The target was a DUF1285 domain-containing protein from Oceanobacter.

Target sequence: MSLQSLLEALGKQPSGMLPPVKDWHPDFCGEIDIRIDAAGNWFHEGGQITREPLVRLFASVLRKDGNDYFLVTPQEKLQIQVEDVPFQIIAIERQNGVIQGITNVGDSFEISASQPFESDMQNGVDVPVVDIRQGLKARLGRNAYYQLIDWCEEDNGRYFVRSGDYRYWFEGLTD

Starting minibinder sequence: RIDYRGMTPKERMRAAGDEVYDEVEGAAEREARRADRSSPATLALARRFLRDLFGPDFNPADLDQ

In silico complex, binder last:
Amino acid sequence: MSLQSLLEALGKQPSGMLPPVKDWHPDFCGEIDIRIDAAGNWFHEGGQITREPLVRLFASVLRKDGNDYFLVTPQEKLQIQVEDVPFQIIAIERQNGVIQGITNVGDSFEISASQPFESDMQNGVDVPVVDIRQGLKARLGRNAYYQLIDWCEEDNGRYFVRSGDYRYWFEGLTD
Amino acid sequence: RIDYRGMTPKERMRAAGDEVYDEVEGAAEREARRADRSSPATLALARRFLRDLFGPDFNPADLDQ
Repeated sequence: MSLQSLLEALGKQPSGMLPPVKDWHPDFCGEIDIRIDAAGNWFHEGGQITREPLVRLFASVLRKDGNDYFLVTPQEKLQIQVEDVPFQIIAIERQNGVIQGITNVGDSFEISASQPFESDMQNGVDVPVVDIRQGLKARLGRNAYYQLIDWCEEDNGRYFVRSGDYRYWFEGLTD
Repeated sequence: RIDYRGMTPKERMRAAGDEVYDEVEGAAEREARRADRSSPATLALARRFLRDLFGPDFNPADLDQ
């Protein structure tokens, strides 16, 4: 099996099939020169990693411990740098009244009271994030943000979106 | 309600979002000029992680195809 084929298989696994990185407690092996920028792009030693299967492999072993981010396997724990949040929400849709989305690294998720949008102000603008898995958050990308705004409803000068029985209330510029 | 140059509230929210995304995407575009290459160091790291995940039966040489 080629590297390309193996990485593609790993990168297409559902979120529930990801490696159980939370169960591993290897020794800390130091920092590695990997950085995730505010747009969700991955860099290694100053060069961008643009091959999707490589990004998905590294994202599959990503773990947040406290305020720091690590790539974790049974044998090693390496610290990386994340400028904002590790993931981007690249698409959302509403199916049977429930908002569902995907991240730039292939995670799928559903918005509910147990997995809600969380307010996060960016230069006075609420650009929400979602905790995708174990503190690893994704921020709404541009197109998903526009779609969310289109779905907004108003109640007494405040704006919200619905996902099933859950309502997310925007903060920011509308008052 | 403040009529911000004739904008509805949704139009204002979109315009405010544009400023945030223009900044983030502008920085990302300035960095994207580097050609994507699977650097030897990045591939070596991927092979190391795959061996860690799949154990000693995994042969990294099979990935050089």

All structures and outcomes described here came from computational prediction, and none was tested by experiment.

## Trial 1: Positions 10, 49 and 53

Together, K10T, F49Y and L53W were predicted to impair binding. Thr10 lacked the lysine's hydrogen bonds to the backbone of target Asp150 and Cys152. In the binder's second helix, Tyr49 lost touch with target Glu76 and Leu78, while Trp53 left Val61 for Leu18 and Pro20. The larger rings may have fitted this mostly nonpolar surface poorly, though no replacement was tested alone. The starting sequence remained the working design.

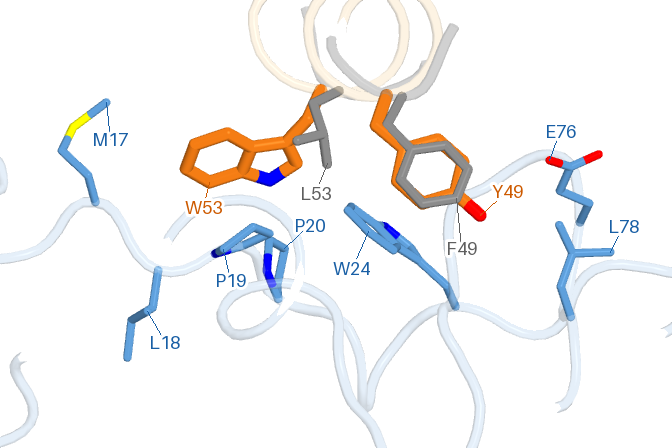
F49Y and L53W near target Pro19, Trp24, Glu76 and Leu78, with old side chains gray, new ones orange and target residues blue. These views use one predicted model apiece and draw its polar contacts as dashes; the text goes by what most predictions agree on, which may be fewer bonds.

## Trial 2: Positions 14, 21 and 52

R14A, Y21V and D52N were expected to hurt binding severely, and were discarded. The binder could no longer be placed reliably, so its new contacts were unknown. Previously, Arg14 had formed a salt bridge with target Asp150, Asp52 had hydrogen-bonded to target Thr73, and Tyr21 had lain against target Val127, Arg142 and Tyr145 while bonding to the backbone of Leu140 and Gly141. Valine could hardly have matched that reach.

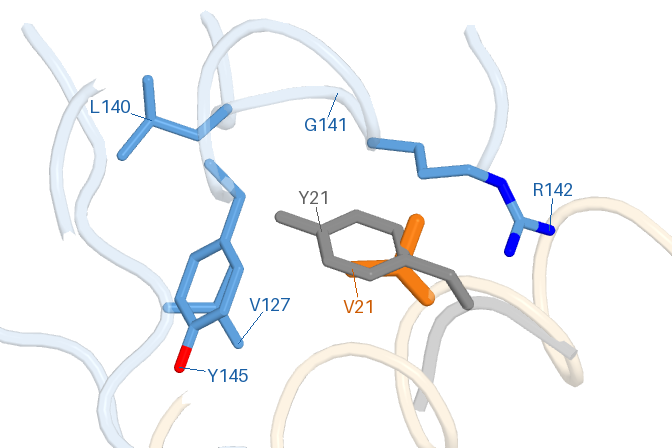
Y21V beside target Val127, Leu140, Gly141, Arg142 and Tyr145.

## Trial 3: Positions 10, 12 and 38

Predicted binding was essentially unchanged by K10R, R12A and S38G, which were not kept. Like lysine, Arg10 lay along target Ile149 and bonded to the backbone of Cys152, suggesting that either long, basic side chain could serve. Binder Arg12 had only grazed the target, and Ser38 had no lasting contact to lose.

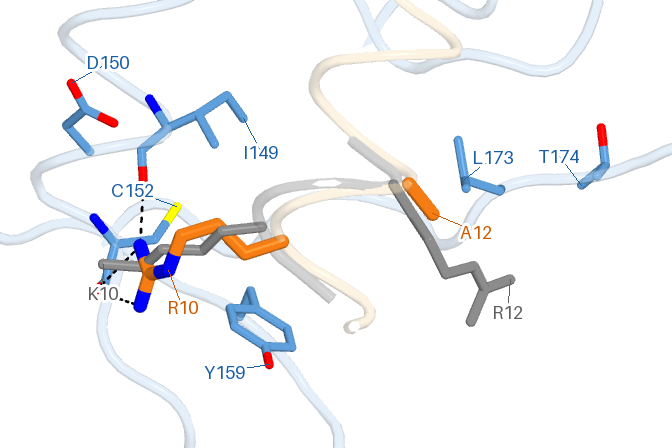
K10R and R12A near target Ile149, Cys152, Leu173 and Thr174.

## Trial 4: Positions 1, 21 and 32

With R1L, Y21Q and A32Q, the binder was predicted to bind more weakly, and the set was dropped. Gln21 preserved the hydrogen bond to the backbone of target Leu140 but gave up Val127, Gly141 and Tyr145. That loss plausibly outweighed a new hydrogen bond from binder Gln32 to target Gln48. Position 1 stayed clear of the interface.

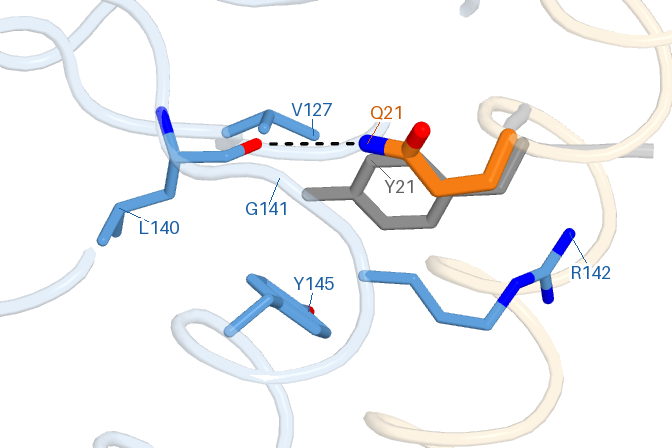
Y21Q among target Val127, Leu140, Arg142 and Tyr145.

## Trial 5: Positions 34 and 50

R34V and L50P were predicted to diminish binding and were set aside. Binder position 34 was peripheral, but Leu50 had rested against target Leu6 and Leu57, and proline held neither. The binder shifted, and its Asp52 lost the hydrogen bond to target Thr73. Proline lacks the backbone NH that a helix needs, so distortion of the second helix was a likely cause.

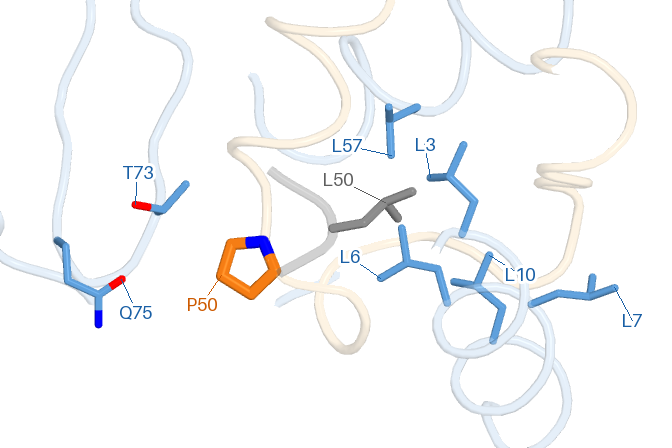
L50P facing target Leu6, Leu10 and Leu57.

## Trial 6: Positions 25, 49 and 53

E25S, F49V and L53A made little difference to predicted binding and were not adopted. Ser25 gave up a salt bridge to target Arg142, which binder Asp18 and Asp22 still engaged. Val49 and Ala53 covered less surface but kept target Phe58, Val61 and Trp24 between them. Binder Phe54 newly reached target Pro19 and Leu57, perhaps compensating.

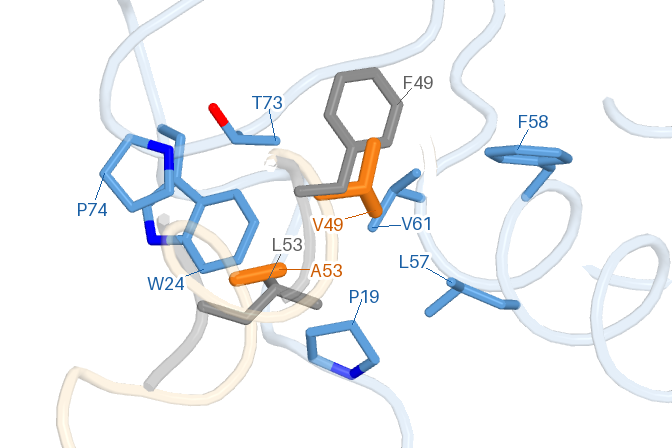
F49V and L53A near target Trp24, Leu57, Phe58 and Val61.

## Trial 7: Positions 13 and 20

M13Y and V20Y, both in the first helix, were predicted to improve binding. Tyr13 retained methionine's contacts with target Ile149 and Phe170, spread onto Tyr145, Gly172 and Leu173, and hydrogen-bonded to the backbone of Asp126. Tyr20 added target Val127 to Gln122 and Val125. Nearby, binder Pro9 and Arg12 engaged target Thr174. The rings probably filled space that the smaller residues had left open, although their shares could not be separated. This became the working design.

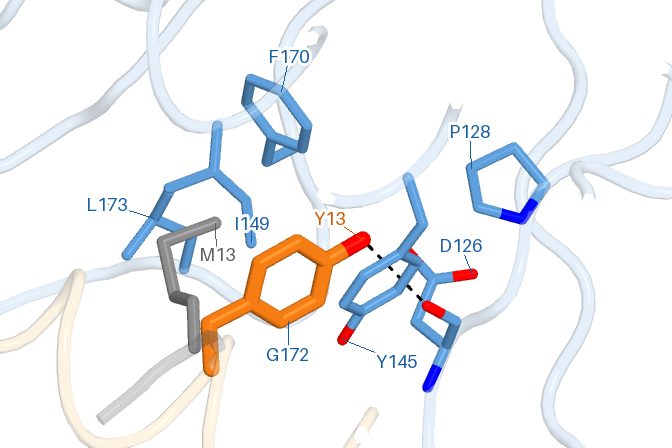
M13Y among target Asp126, Tyr145, Ile149, Phe170 and Leu173.

## Trial 8: Positions 20, 53 and 63

Binding was expected to suffer from Y20V, L53Y and L63W, so none was retained. Val20 surrendered target Val127, and Trp63 lost leucine's contact with target Leu3. Tyr53 traded target Trp24 and Val61 for Leu10 and Pro19. As in trial 1, an aromatic residue at binder position 53 failed to stay against Val61, hinting at a poor fit.

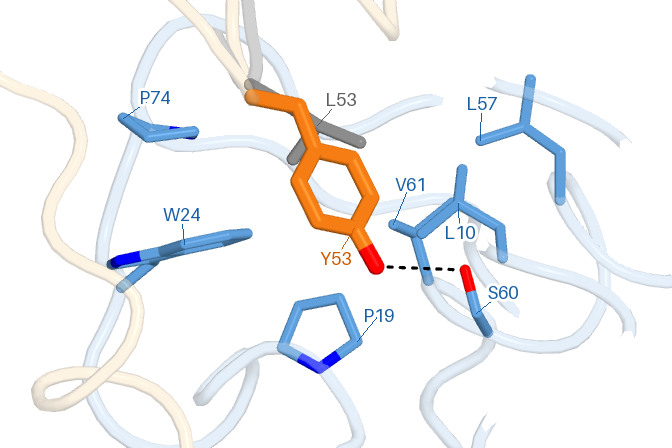
L53Y near target Leu10, Pro19, Trp24 and Val61.

## Trial 9: Positions 20 and 41

The pair Y20I and A41T was predicted to impair binding and was not carried forward. Ile20 touched target Gln122 and Asn123 but missed Val125 and Val127, and binder Pro9 and Arg12 let go of target Thr174. Thr41 gained a hydrogen bond to target Glu45, apparently too little to offset the looser first helix.

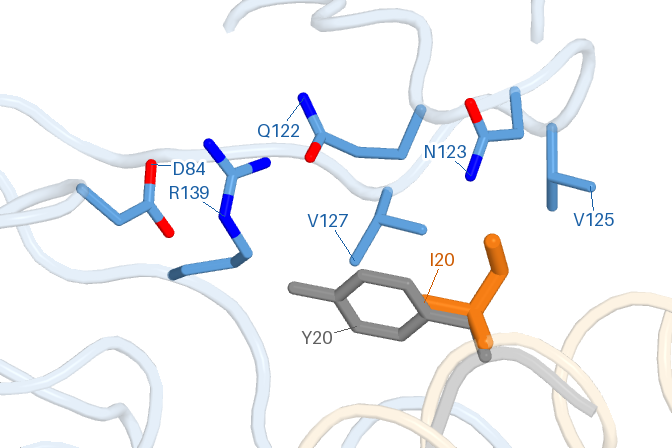
Y20I beside target Gln122, Asn123, Val125 and Val127.

## Trial 10: Positions 31 and 58

A binder carrying E31I and F58Y was predicted to bind more weakly, leaving the working design as it was. Ile31 still touched target Phe43 but could not replace glutamate's salt bridge with Arg35. Since Tyr58 met target Leu6 just as phenylalanine had, the missing charge pair was the likelier explanation.

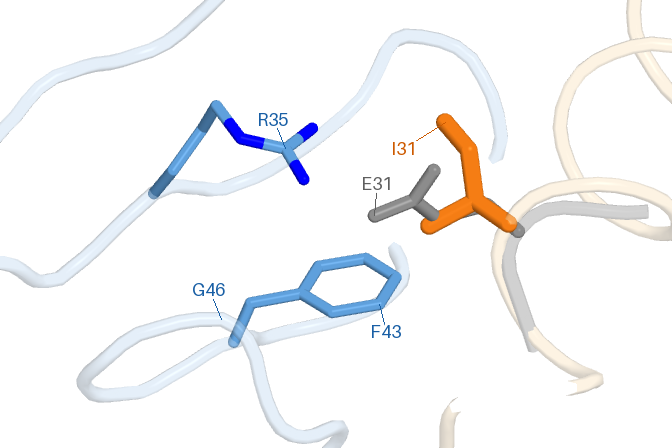
E31I next to target Arg35 and Phe43.

## Trial 11: Positions 32, 41 and 53

A32L, A41F and L53M were predicted to boost binding. Leu32 settled against target Phe43 and Gln48, where alanine had only brushed Gln48. Flexible Met53 kept target Trp24 and Val61 and also reached Pro19. In the binder's loop, Ser38 and Ser39 gained contacts with target Gln48 and His44. Phe41 remained marginal, so better nonpolar filling at 32 and 53 was the more evident reason. All three entered the working design.

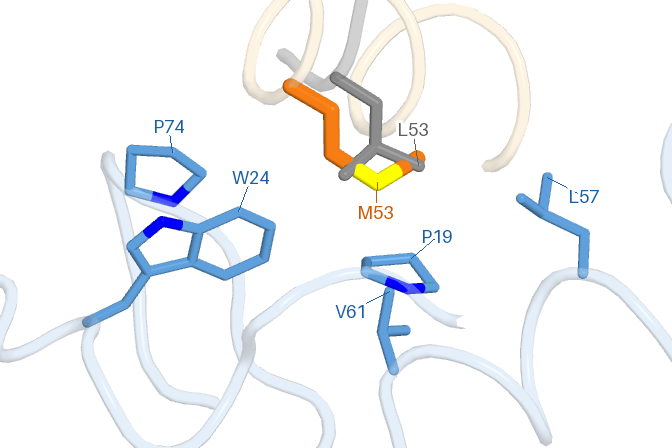
L53M against target Pro19, Trp24 and Val61.

## Trial 12: Positions 13, 24 and 64

Y13F, V24F and D64N were expected to hurt binding greatly and were abandoned. Without a hydroxyl, Phe13 lost the hydrogen bond to target Asp126, and its ring moved from Tyr145 toward Tyr159. Phe24 touched only Ala38 of the target's Ala38–Ala39 pair, and binder Tyr20 slipped off target Val125. Crowding at position 24 may therefore have contributed. Asn64 made only fleeting contact.

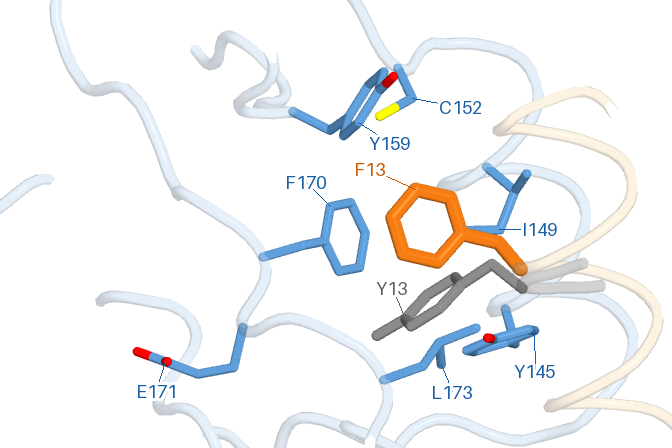
Y13F near target Tyr145, Ile149, Tyr159 and Phe170.

## Trial 13: Positions 13 and 14

Y13M with R14M left predicted binding about level, and the working design stood. Met13 lost target Asp126 but held Ile149, Phe170 and Leu173. Met14 kept arginine's contact with target Tyr146 and added Ile149, possibly making up the difference. The hydrogen bond to Asp126 thus seemed dispensable here, and its loss alone was unlikely to explain trial 12.

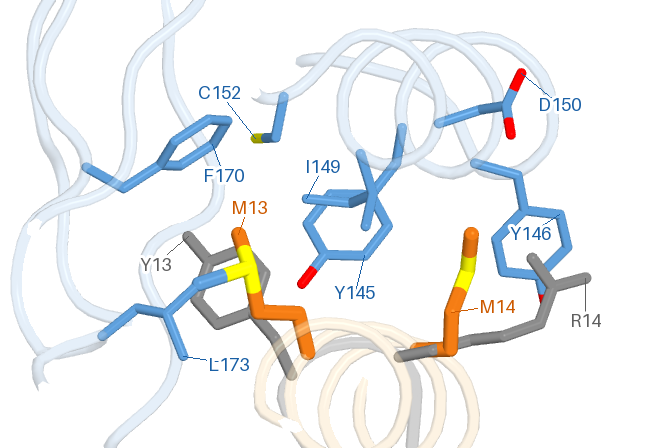
Y13M and R14M beside target Tyr146, Ile149, Phe170 and Leu173.

## Trial 14: Positions 21 and 64

Y21R and D64A were expected neither to help nor to hurt appreciably, and were not kept. Arg21 lost target Tyr145 but preserved the contacts with Gly141 and Arg142 and the hydrogen bond to Leu140, adding another to Gln88. Given the results with valine and glutamine, length and hydrogen bonding seemed more important here than a ring. Binder position 64 had no lasting contact either way.

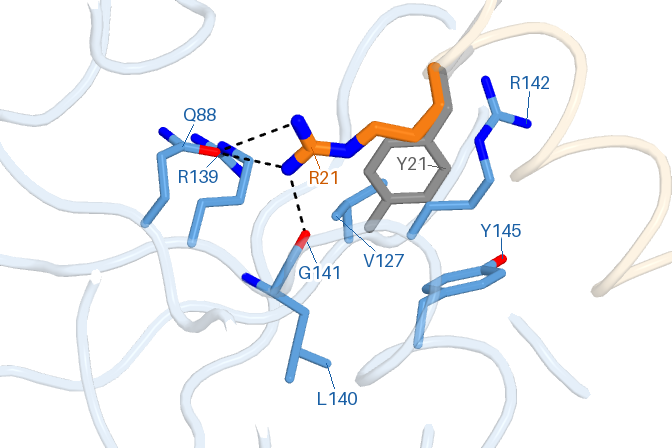
Y21R near target Gln88, Leu140, Gly141 and Arg142.

## Trial 15: Positions 20, 28 and 32

A large drop in predicted binding followed Y20F, A28G and L32F, which were discarded. Phe20 exchanged target Val125 for Arg139, Phe32 lost leucine's hold on target Phe43 and Gln48, and binder Tyr13 parted from target Asp126 and Tyr145. Gly28 made no lasting contact and may have destabilized the first helix, which carried all three replacements.

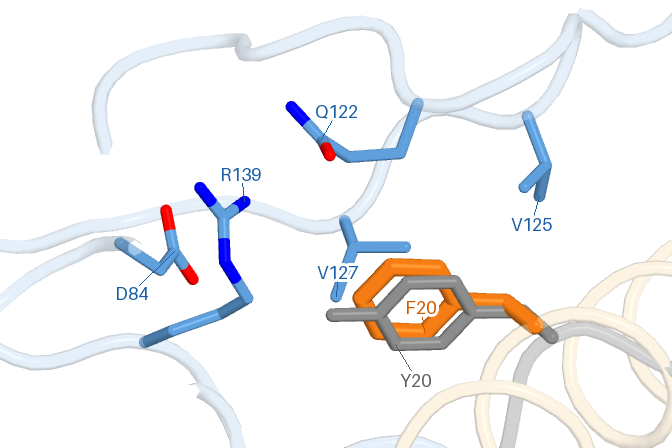
Y20F among target Gln122, Val125, Val127 and Arg139.

## Trial 16: Positions 9, 16 and 24

P9A, A16F and V24E were predicted to diminish binding sharply and were also dropped. Ala9 kept target Tyr159 but lost Thr174 and Asp175, although proline had lost both in trial 13 without evident harm. Phe16 touched target Val125, as alanine had, but perhaps displaced binder Tyr20, which lost that contact. Charged Glu24 only skimmed target Ala38 and Ala39, a nonpolar patch that valine had covered.

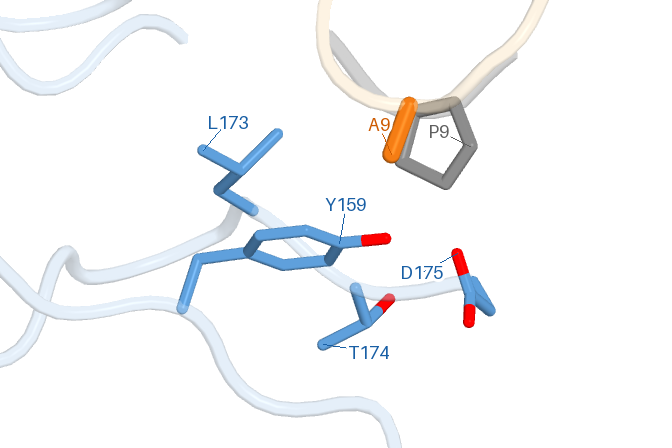
P9A near target Tyr159, Thr174 and Asp175.

## Trial 17: Positions 36 and 37

The loop replacements D36N and R37L had no clear effect on predicted binding and were not retained. Asn36 added a hydrogen bond to the backbone of target Glu45 and kept the backbone-to-backbone bond with Gly46, which did not involve its side chain. Leu37, like arginine, scarcely met target Gly47.

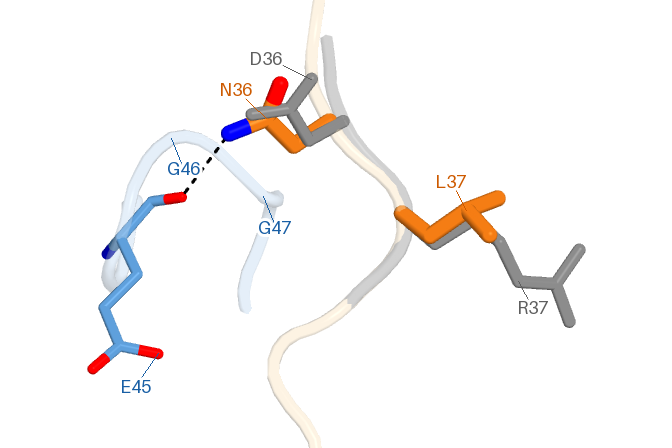
D36N and R37L beside target Glu45, Gly46 and Gly47.

## What the predictions favored

The best design was the one from trial 11, carrying M13Y, V20Y, A32L, A41F and L53M. It was predicted to bind far more tightly than the starting minibinder, with a confidently modelled interface.

Final sequence: RIDYRGMTPKERYRAAGDEYYDEVEGAAERELRRADRSSPFTLALARRFLRDMFGPDFNPADLDQ

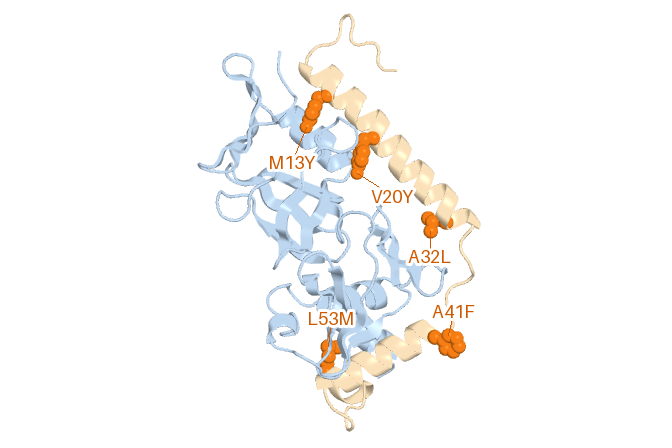
The final complex, with the target pale blue, the binder pale orange and side chains that differ from the start as orange spheres.

Along the binder's first helix, the predictions favored tyrosines at 13 and 20, covering target Ile149 and Phe170, and Val125 and Val127, respectively. Methionine also served at 13 when paired with Met14. Position 21 suited a long hydrogen-bond donor, tyrosine or arginine, reaching the backbone of target Leu140, and position 10 accepted lysine or arginine. Compact Ala16 and Val24 fitted between the larger residues, and Leu32 covered target Phe43. Acidic side chains met the target's arginines: Glu31 at Arg35, and Asp18, Asp22 and the apparently expendable Glu25 at Arg142.

The second helix supplied a nonpolar face, with Leu45, Phe49 and Leu50 against the target patch around Leu57 and Phe58, and Met53 against target Pro19, Trp24 and Val61. Smaller residues were tolerated at 49 and 53.

Because replacements were always tested in groups, the warnings were tentative. The predictions disfavored proline or glycine within the helices, shorter side chains at 21, loss of the charge at 31, substitutes for Tyr20, glutamate at 24, tyrosine at 49, phenylalanine at 13, and bulky rings at 16, 24, 32 or 53.